The target is a DUF4123 domain-containing protein from Morganellaceae.

Target sequence: MNNQHPIFNYFERYPDAKHYCLICGLQYERYFDEALQNNYGTASPLFKQPSNTEIAWAGPWLIDVTQRHHLLADLIQLEAKSPSLSWLVSDSPIDKLAIHFSERLNVSLPDGKTALFRFYDPRVTHNMPQVLTLEQFNEITMPLIAWYYRFEGQFYALQGGRLNAV

Starting minibinder: MTRKELAEELLRVQVDGPAAAEILGDEDAPDAVVPYRAIEKIVNRYRASNGKAPLNFRTEGVTFGIPEEKAKKLRVYED

A model of the two together, with the target as the first chain:
Amino acid sequence: MNNQHPIFNYFERYPDAKHYCLICGLQYERYFDEALQNNYGTASPLFKQPSNTEIAWAGPWLIDVTQRHHLLADLIQLEAKSPSLSWLVSDSPIDKLAIHFSERLNVSLPDGKTALFRFYDPRVTHNMPQVLTLEQFNEITMPLIAWYYRFEGQFYALQGGRLNAV
Amino acid sequence: MTRKELAEELLRVQVDGPAAAEILGDEDAPDAVVPYRAIEKIVNRYRASNGKAPLNFRTEGVTFGIPEEKAKKLRVYED
């Protein structure tokens, strides 16, 4: 049980960086039977516009796990149960990182329709290198040192417009 | 409509193209991703059931243009 999860290697490799869980609020509530709460400085929803703040509990969230190990075991359990979260390493504080992602939740099709970009769902995260141009990939990942996630029983990391097994 | 029902409906349309097509009508059905108009309709249905006025949804910030053939890789399926 010890430290088999890759997050413990990332803690060791980047001890001075901040570590985050990027998570779907709805899947959190379904598993734990309680909603994530806005907690200034430690948990922030990504739905911040007037049109979507009413459903923010069900949208994507950032949770600072750097020094909040009491949540870590629970999040790892949820991660193993369903494709619901990923992990980030960044020097950015939570408020800046949350704004960065909250402003990048949109995709558009050639017909002009716009839709929610579910980059916070590992099923989407795993396909980002195939879907995004390198420029788009660099745009969304610019504040990050690392972005890693579990998909179908394996861990992967995004780097340079590619993914690698971790 | 409860908050939990709202959230489940929002997830369903985000992972099920037929559900999104049903909400929008056939001519507006997305192949691979849910338009914000479907999300808007669901949220406004919830607001109406609670006596609230509808909101106008706007997409602000960065928008990533995606070719249609790649957009289906952004769709997820519930399991």
């Amino acid at each position: 049980m010890n430290n088999q999860h890759p997050i413990f290697n990332y803690f060791e490799r980047y001890p001075d960086a901040k570590h985050y869980c990027l998570i779907c609020g709805l899947q959190y509530e379904r598993y734990f039977d309680e909603a994530l709460q806005n907690n200034y400085g430690t948990a922030s929803p990504l739905f911040k516009q007037p049109s979507n703040t009413e459903i923010a509990w069900a949208g994507p969230w950032l949770i600072d796990v750097t020094q909040r190990h009491h949540l870590l075991a629970d999040l790892i359990q949820l991660e193993a149960k369903s494709p619901s979260l990923s992990w980030l390493v960044s020097d950015s504080p939570i408020d800046k990182l949350a704004i960065h992602f909250s402003e990048r939740l949109n995709v558009s099709l050639p017909d002009g329709k716009t839709a929610l970009f579910r980059f916070y769902d590992p099923r989407v995260t795993h396909n980002m290198p195939q879907v995004l141009t390198l420029e788009q990939f660099n745009e969304i990942t610019m504040p990050l040192i690392a972005w890693y996630y579990r998909f179908e029983g394996q861990f992967y990391a995004l780097q340079g417009g590619r993914l690698n097994a971790v | 409509m409860t908050r939990k029902e709202l959230a489940e409906e929002l997830l369903r349309v985000q992972v099920d193209g037929p559900a999104a097509a049903e909400i929008l009508g056939d001519e507006d059905a997305p192949d691979a991703v849910v338009p914000y108009r479907a999300i808007e309709k669901i949220v406004n249905r919830y607001r109406a059931s609670n006596g609230k006025a509808p909101l106008n949804f706007r997409t602000e910030g960065v928008t990533f243009g995606i070719p249609e053939e790649k957009a289906k890789k952004l769709r997820v399926y519930e399991d």

All structures and binding outcomes here are predictions from modelling the interface, not measurements.

## Mutant 1

What happens when the binder's Leu11 is mutated to Ser and Ala71 to Tyr?

Prediction: The modelled interaction gets stronger. In the first helix, Ser11 gives up most of leucine's packing against target Leu26 and Arg30. In the fourth, Tyr71 reaches target Leu109 and Pro110, where alanine made no lasting contact. The ring may outweigh the loss, though neither mutation is tested alone. Both are carried forward.

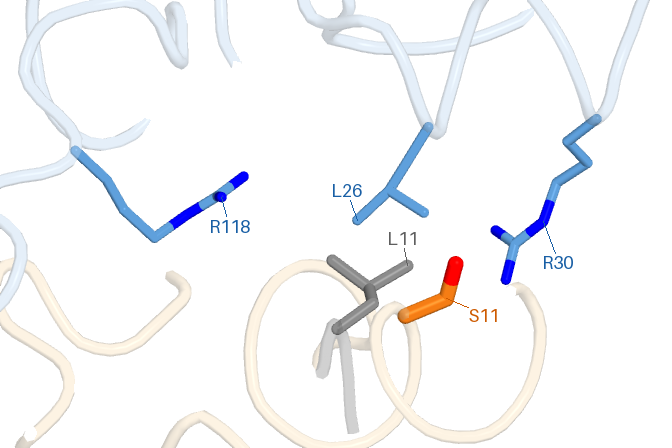
Leu11 to Ser near target Leu26, Arg30 and Arg118, with the old side chain gray, the new one orange and target residues blue. The close-ups each come from a single predicted structure, whose polar contacts are dashed; some don't hold up in repeat predictions, and the text doesn't count them.

## Mutant 2

How does the binder fare with Ala7 to Ile, Asp16 to Asn, Tyr36 to Ser and Ile39 to Glu?

Prediction: Predicted affinity is lower than for the best design so far, and the pose shifts. Ser36 loses tyrosine's hold on target Asn106 and strand residues Thr114 to Leu116, while neutral Asn16 loses a salt bridge to target Arg30. Ile7 touches more of the target, and Glu39 trades packing on target Leu116 for a salt bridge to Arg118, but these gains apparently cannot compensate.

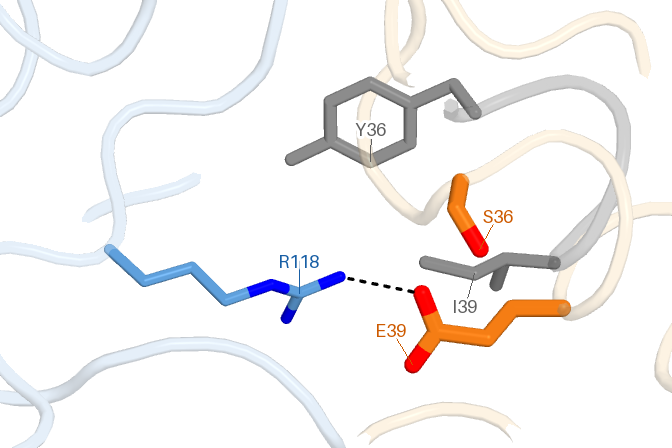
Tyr36 to Ser and Ile39 to Glu with target Arg118, the old binder overlaid on the new pose.

## Mutant 3

What follows from mutating the binder's Gln14 to Ile and Phe64 to Trp?

Prediction: The pair is computed to be favorable. Helical Ile14 keeps glutamine's contacts and adds nonpolar packing on target Leu116. Loop residue Trp64 occupies phenylalanine's largely hydrophobic site, among target Phe117, Leu132 and Ile140, and adds a hydrogen bond to Glu139. Either could contribute, and both are kept.

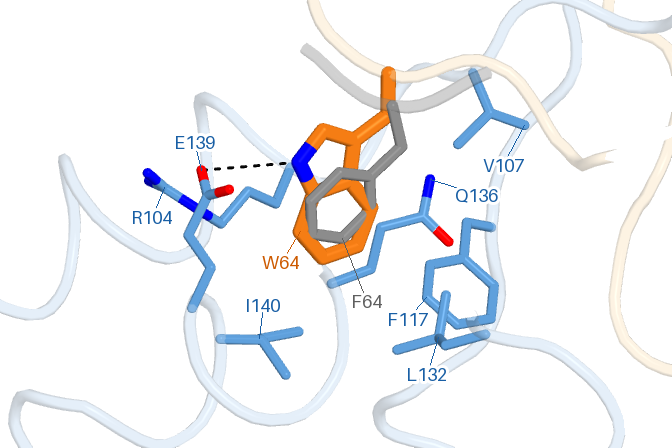
Phe64 to Trp among target Arg104, Phe117, Leu132, Glu139 and Ile140.

## Mutant 4

What is the effect of Ala7 to Ser, Tyr36 to Leu, Glu60 to His and Glu68 to Ser in the binder?

Prediction: Predicted affinity is about the same, so the best design so far stands. Leu36 loses target Asn106 but preserves the packing and backbone hydrogen bond along the target strand, suggesting that bulk matters more here than tyrosine's hydroxyl. Ser7 hydrogen-bonds to target Glu29 and His60 to target Ser51 and Asn106, while Ser68 nearly loses target Pro110.

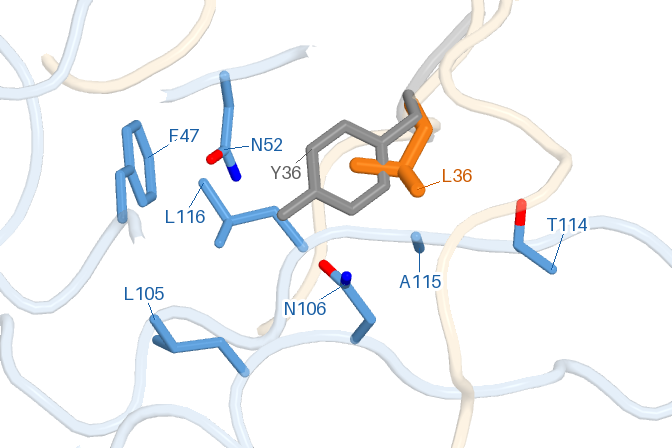
Tyr36 to Leu beside target Asn106, Thr114, Ala115 and Leu116.

## Mutant 5

What if the binder takes Ser11 to Leu and Val33 to Phe?

Prediction: The modelled interaction is essentially unchanged, and neither mutation is kept. Leu11 again rests against target Leu26 and Arg30. On the binder's strand, Phe33 retains target Phe117 and exchanges Ala115 for Val107, Leu109 and Val131. The extra hydrophobic contact brings no evident gain.

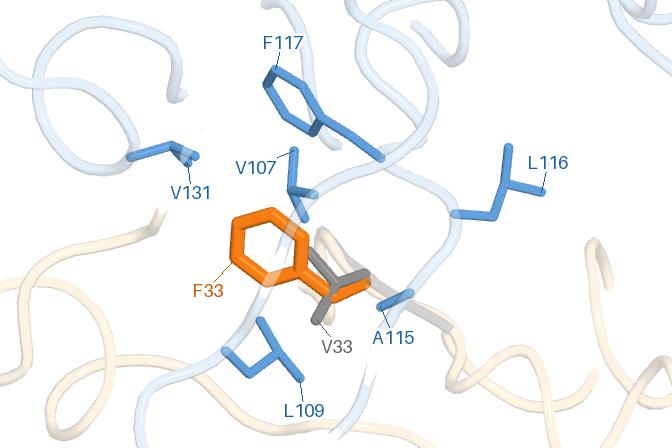
Val33 to Phe among target Val107, Leu109, Phe117 and Val131.

## Mutant 6

How do the binder mutations Asp31 to Tyr, Val33 to Met, Tyr46 to Ile and Ile66 to Leu play out?

Prediction: The modelled interaction gets weaker. Loop residue Ile66 lies against target Val107 and shares a backbone hydrogen bond with Ser108, whereas Leu66 only grazes them. Leucine's different branching may fit this strand edge poorly. Elsewhere, Tyr31 keeps the backbone bond to target Arg118, Met33 swaps target Ala115 for Val107, and Ile46 loses a marginal contact with target Glu54.

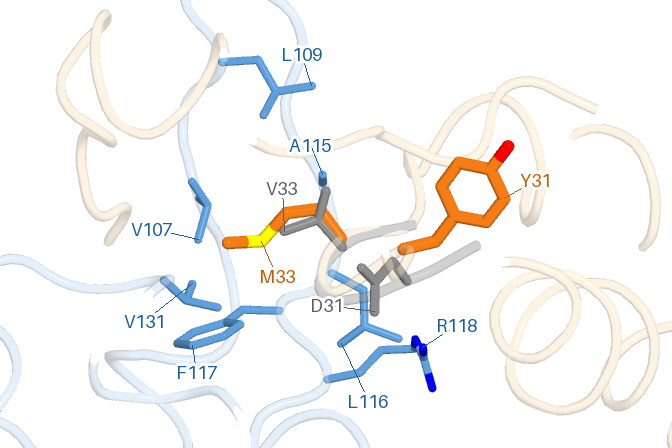
Val33 to Met and Asp31 to Tyr near target Val107, Phe117 and Arg118.

## Mutant 7

Where do Tyr46 to Arg and Phe57 to Asn leave the binder?

Prediction: Predicted affinity is much lower. Asn57 touches target Gln49 and hydrogen-bonds to Asn52, but the pose shifts, and binder Arg3 and Val15 lose packing on the target. Arg46 makes no steady contact. Both original rings only brush the target, so their contacts do not explain the drop; they may instead support the binder's own fold.

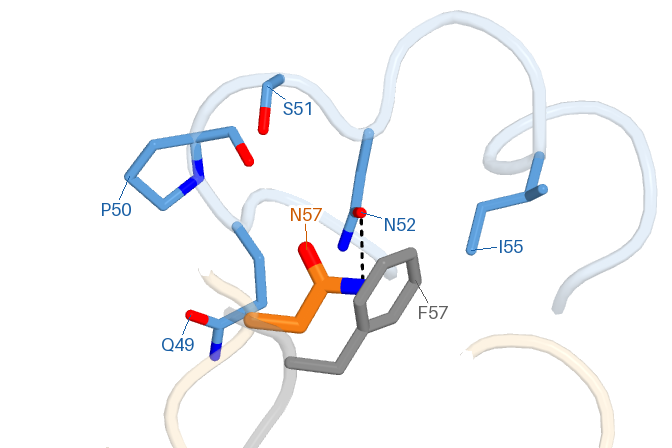
Phe57 to Asn near target Gln49, Ser51 and Asn52, the old binder overlaid on the new pose.

## Mutant 8

What comes of Val15 to Asp, Gly25 to Glu, Glu60 to Met and Tyr71 to Ala in the binder?

Prediction: The set is computed to be roughly neutral and is not kept. Asp15 gains a salt bridge to target Arg118 but sits near the like charge of Asp121, which may offset it. Met60 leans on the target loop around Ser51, and Glu25 stays clear of the interface. Ala71 loses target Leu109 but retains Pro110, so the tyrosine may be dispensable.

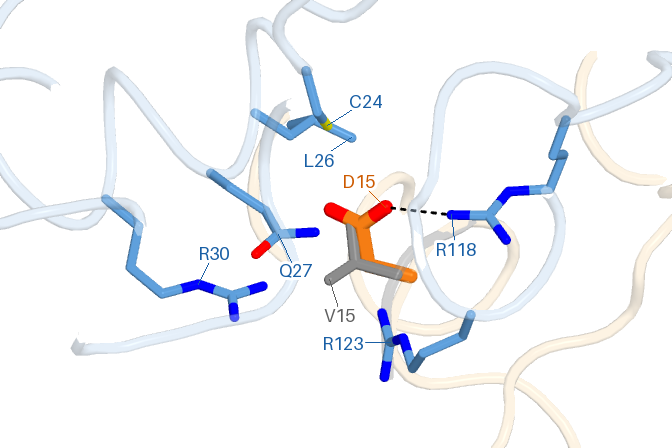
Val15 to Asp near target Leu26, Gln27, Arg118 and Arg123.

## Mutant 9

How does the binder respond to Ser11 to Leu, Phe57 to Leu, Arg58 to Gly and Gly65 to Arg?

Prediction: Predicted affinity is higher, and all four mutations are carried forward. Leu11 recovers its packing on target Leu26 and Arg30. Where Arg58 had no stable contact, the Gly58 backbone hydrogen-bonds to target Ser51, Asn52 and Thr114, perhaps because glycine lets the loop bend closer. Leu57 stays peripheral, and Arg65 loses glycine's backbone bond to target Gln136. No single mutation can be credited.

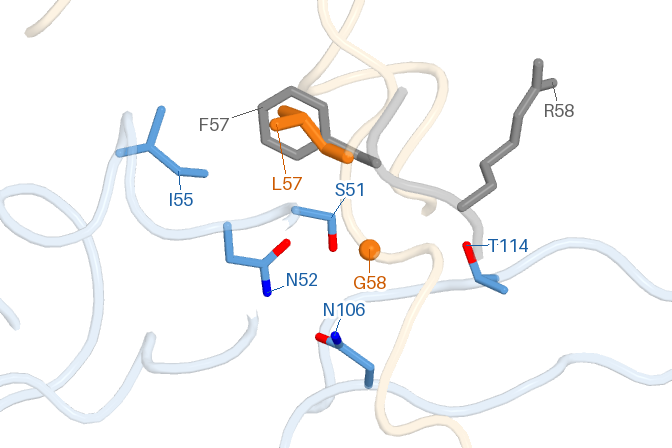
Arg58 to Gly and Phe57 to Leu near target Ser51, Asn52 and Thr114, the old binder overlaid on the new pose.

## Mutant 10

What do Leu10 to Ile, Glu60 to Ile, Val62 to Glu and Tyr77 to Leu do to the binder?

Prediction: Together they are computed to be strongly unfavorable. Val62 nestles against target Asn106, Val107, Ser108 and Thr114, whereas Glu62 loses this packing and only skims Glu103, plausibly because a charge suits the snug site poorly. Ile10 loses target Trp57, and Ile60 loses hydrogen bonds to target Ser51 and Asn106. Position 77 makes no steady contact either way.

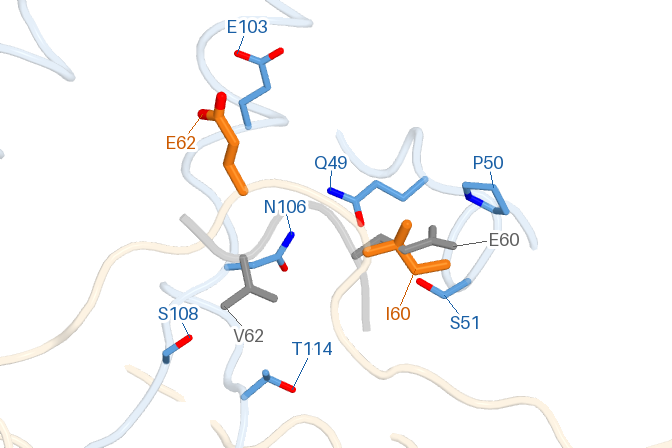
Glu60 to Ile and Val62 to Glu near target Ser51, Glu103, Asn106 and Ser108.

## Mutant 11

Does binding change with Ala7 to Arg, Val33 to Phe, Pro35 to Ala and Tyr71 to Ala in the binder?

Prediction: Predicted affinity holds about level, and the best design so far stays. Arg7 adds salt bridges to target Glu29 and Asp33, which may be worth little if exposed to water. Phe33 reaches target Val107 and Val131, Ala71 again loses target Leu109, and position 35 remains marginal.

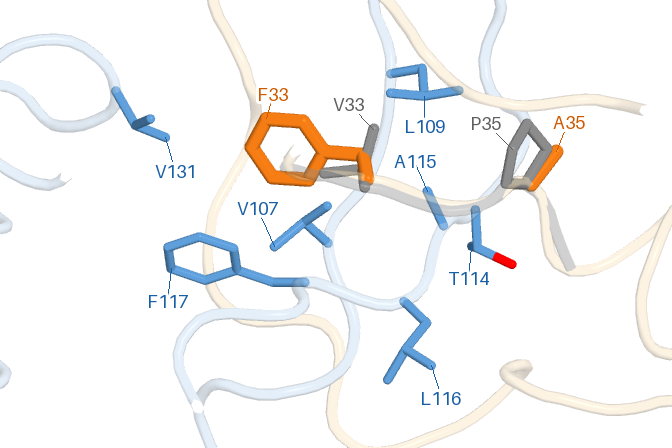
Val33 to Phe and Pro35 to Ala near target Val107, Thr114, Ala115 and Phe117.

## Mutant 12

What results from the binder mutations Leu57 to Phe, Gly58 to Arg, Glu60 to Asp and Trp64 to Phe?

Prediction: The modelled interaction hardly moves, and none is adopted. Arg58 loses glycine's backbone bonds, but Phe57 settles on target Ser51 and Asn52 and Asp60 hydrogen-bonds to their backbone, possibly compensating. Phe64 loses target Phe117 yet keeps most of tryptophan's neighbours, so either ring seems to serve.

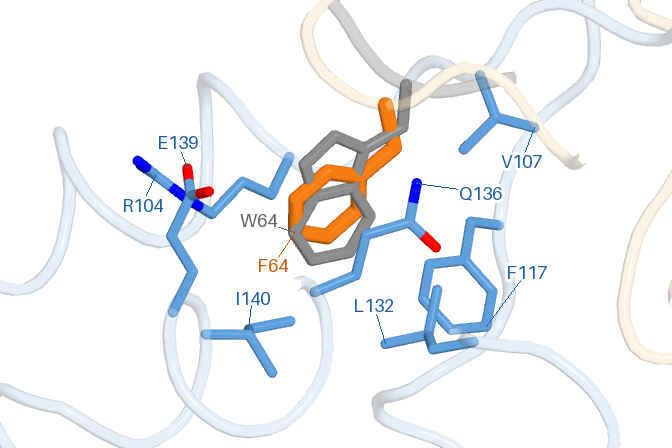
Trp64 to Phe among target Arg104, Phe117, Leu132, Gln136 and Ile140.

## Mutant 13

What about Val33 to Phe with Leu74 to Val in the binder?

Prediction: Predicted affinity stays similar, so neither is retained. Phe33 again spreads across the target's hydrophobic patch, and Val74 meets target Val131, which leucine does not steadily touch. Valine at position 33 appears sufficient.

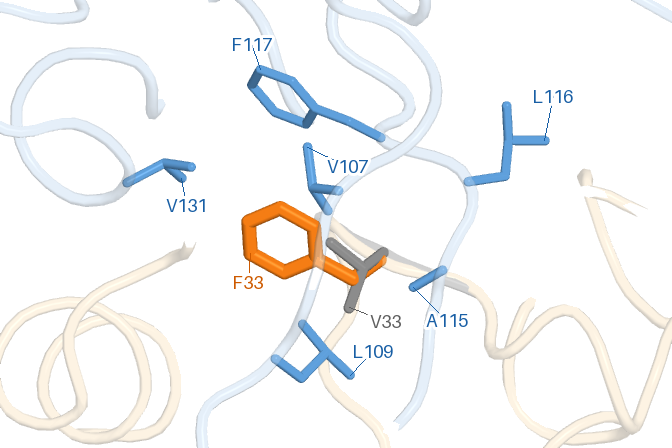
Val33 to Phe beside target Val107, Leu109, Phe117 and Val131.

## Mutant 14

How does the binder do with Ala7 to Leu and Ile23 to Glu?

Prediction: The pair is computed to make little difference and is dropped. Leu7 trades alanine's contact with target Trp57 for Leu26 and Glu29, apparently an even exchange. Position 23, in the second helix, is away from the interface before and after.

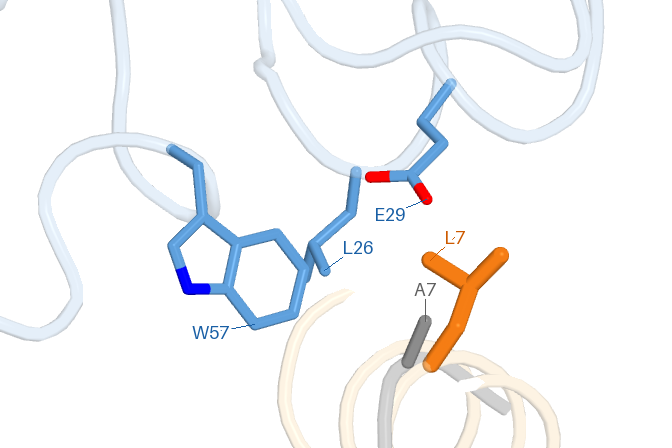
Ala7 to Leu near target Leu26, Glu29 and Trp57.

## Mutant 15

What happens with Leu10 to Gln and Leu11 to Met in the binder?

Prediction: The modelled interaction weakens and the pose shifts. Polar Gln10 loses leucine's packing on target Leu26 and Trp57, and Met11 moves from target Leu26 and Arg30 to Glu29. Binder Arg3 and Leu6 also leave target Trp57. Since position 11 tolerates serine, Leu10 is the likelier anchor for this helix.

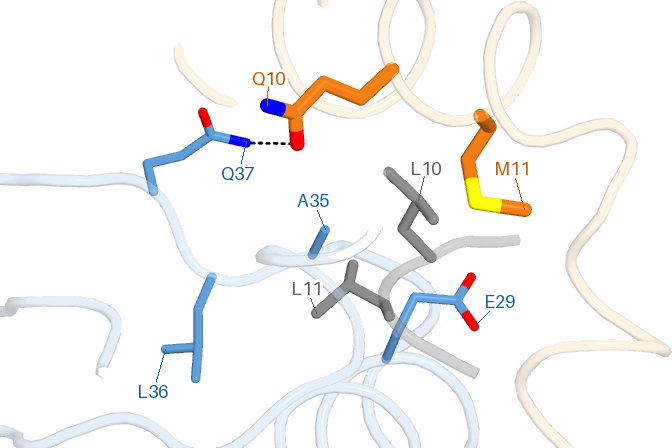
Leu11 to Met and Leu10 to Gln with target Glu29, Ala35, Leu36 and Gln37, the old binder overlaid on the new pose.

## Mutant 16

What is the outcome of Glu22 to Arg and Leu74 to Val in the binder?

Prediction: Predicted affinity is much the same, and neither is kept. Neither position steadily contacts the target before or after, which probably explains why even a charge reversal goes unnoticed.

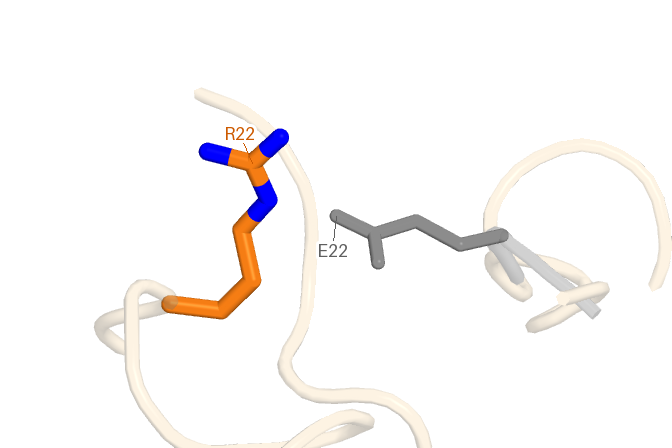
Glu22 to Arg, the old binder overlaid on the new pose, with no target residue close enough to draw.

## Mutant 17

How do Val33 to Phe and Gly61 to Arg affect the binder?

Prediction: The modelled interaction is comparable to that of the best design so far, which stands. Phe33 makes its familiar hydrophobic contacts. Arg61, like glycine, only grazes the target, though binder Gly58 and Thr59 lose backbone bonds to target Ser51.

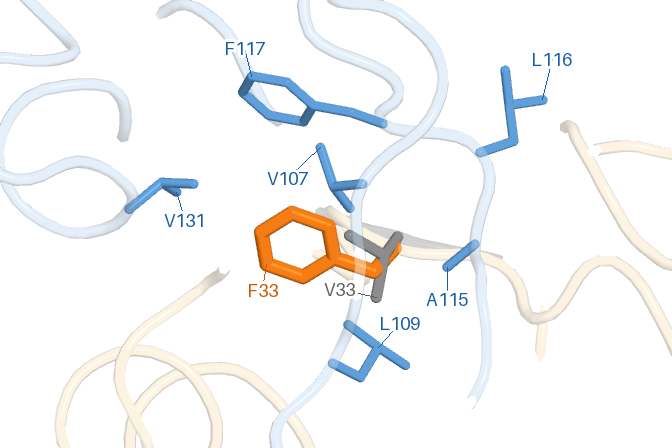
Val33 to Phe against target Val107, Leu109, Phe117 and Val131.

## What the predictions favor

The best design overall is mutant 9, with much higher predicted affinity than the start and a confidently modelled interface. It carries Gln14 to Ile, Phe57 to Leu, Arg58 to Gly, Phe64 to Trp, Gly65 to Arg and Ala71 to Tyr.

Final sequence: MTRKELAEELLRVIVDGPAAAEILGDEDAPDAVVPYRAIEKIVNRYRASNGKAPLNLGTEGVTWRIPEEKYKKLRVYED

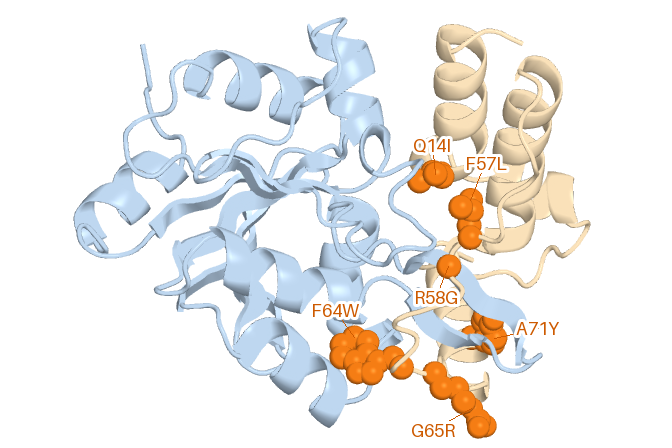
The final complex, with the target pale blue, the binder pale orange and side chains that differ from the start as orange spheres.

The predictions favor nonpolar packing alongside backbone hydrogen bonds, although mutations always come in groups, so individual roles are inferred. The binder's first helix does best with Leu10 on target Leu26 and Trp57, supported by Ile14. Position 36 needs a bulky side chain, tyrosine or leucine, along target Thr114 to Leu116. The long loop favors Val62 and Ile66 against the target strand around Ser108, with an aromatic ring at 64 near target Leu132 and Ile140.

Binder positions 7, 33 and 71 accept varied sizes, and extra bulk at 33 or salt bridges from 7 bring no clear predicted gain. The modelled losses suggest avoiding isoleucine or glutamine at 10, serine at 36, glutamate at 62 and leucine at 66. They also favor keeping Tyr46 and a hydrophobic residue at 57, even though both lie at the interface's edge.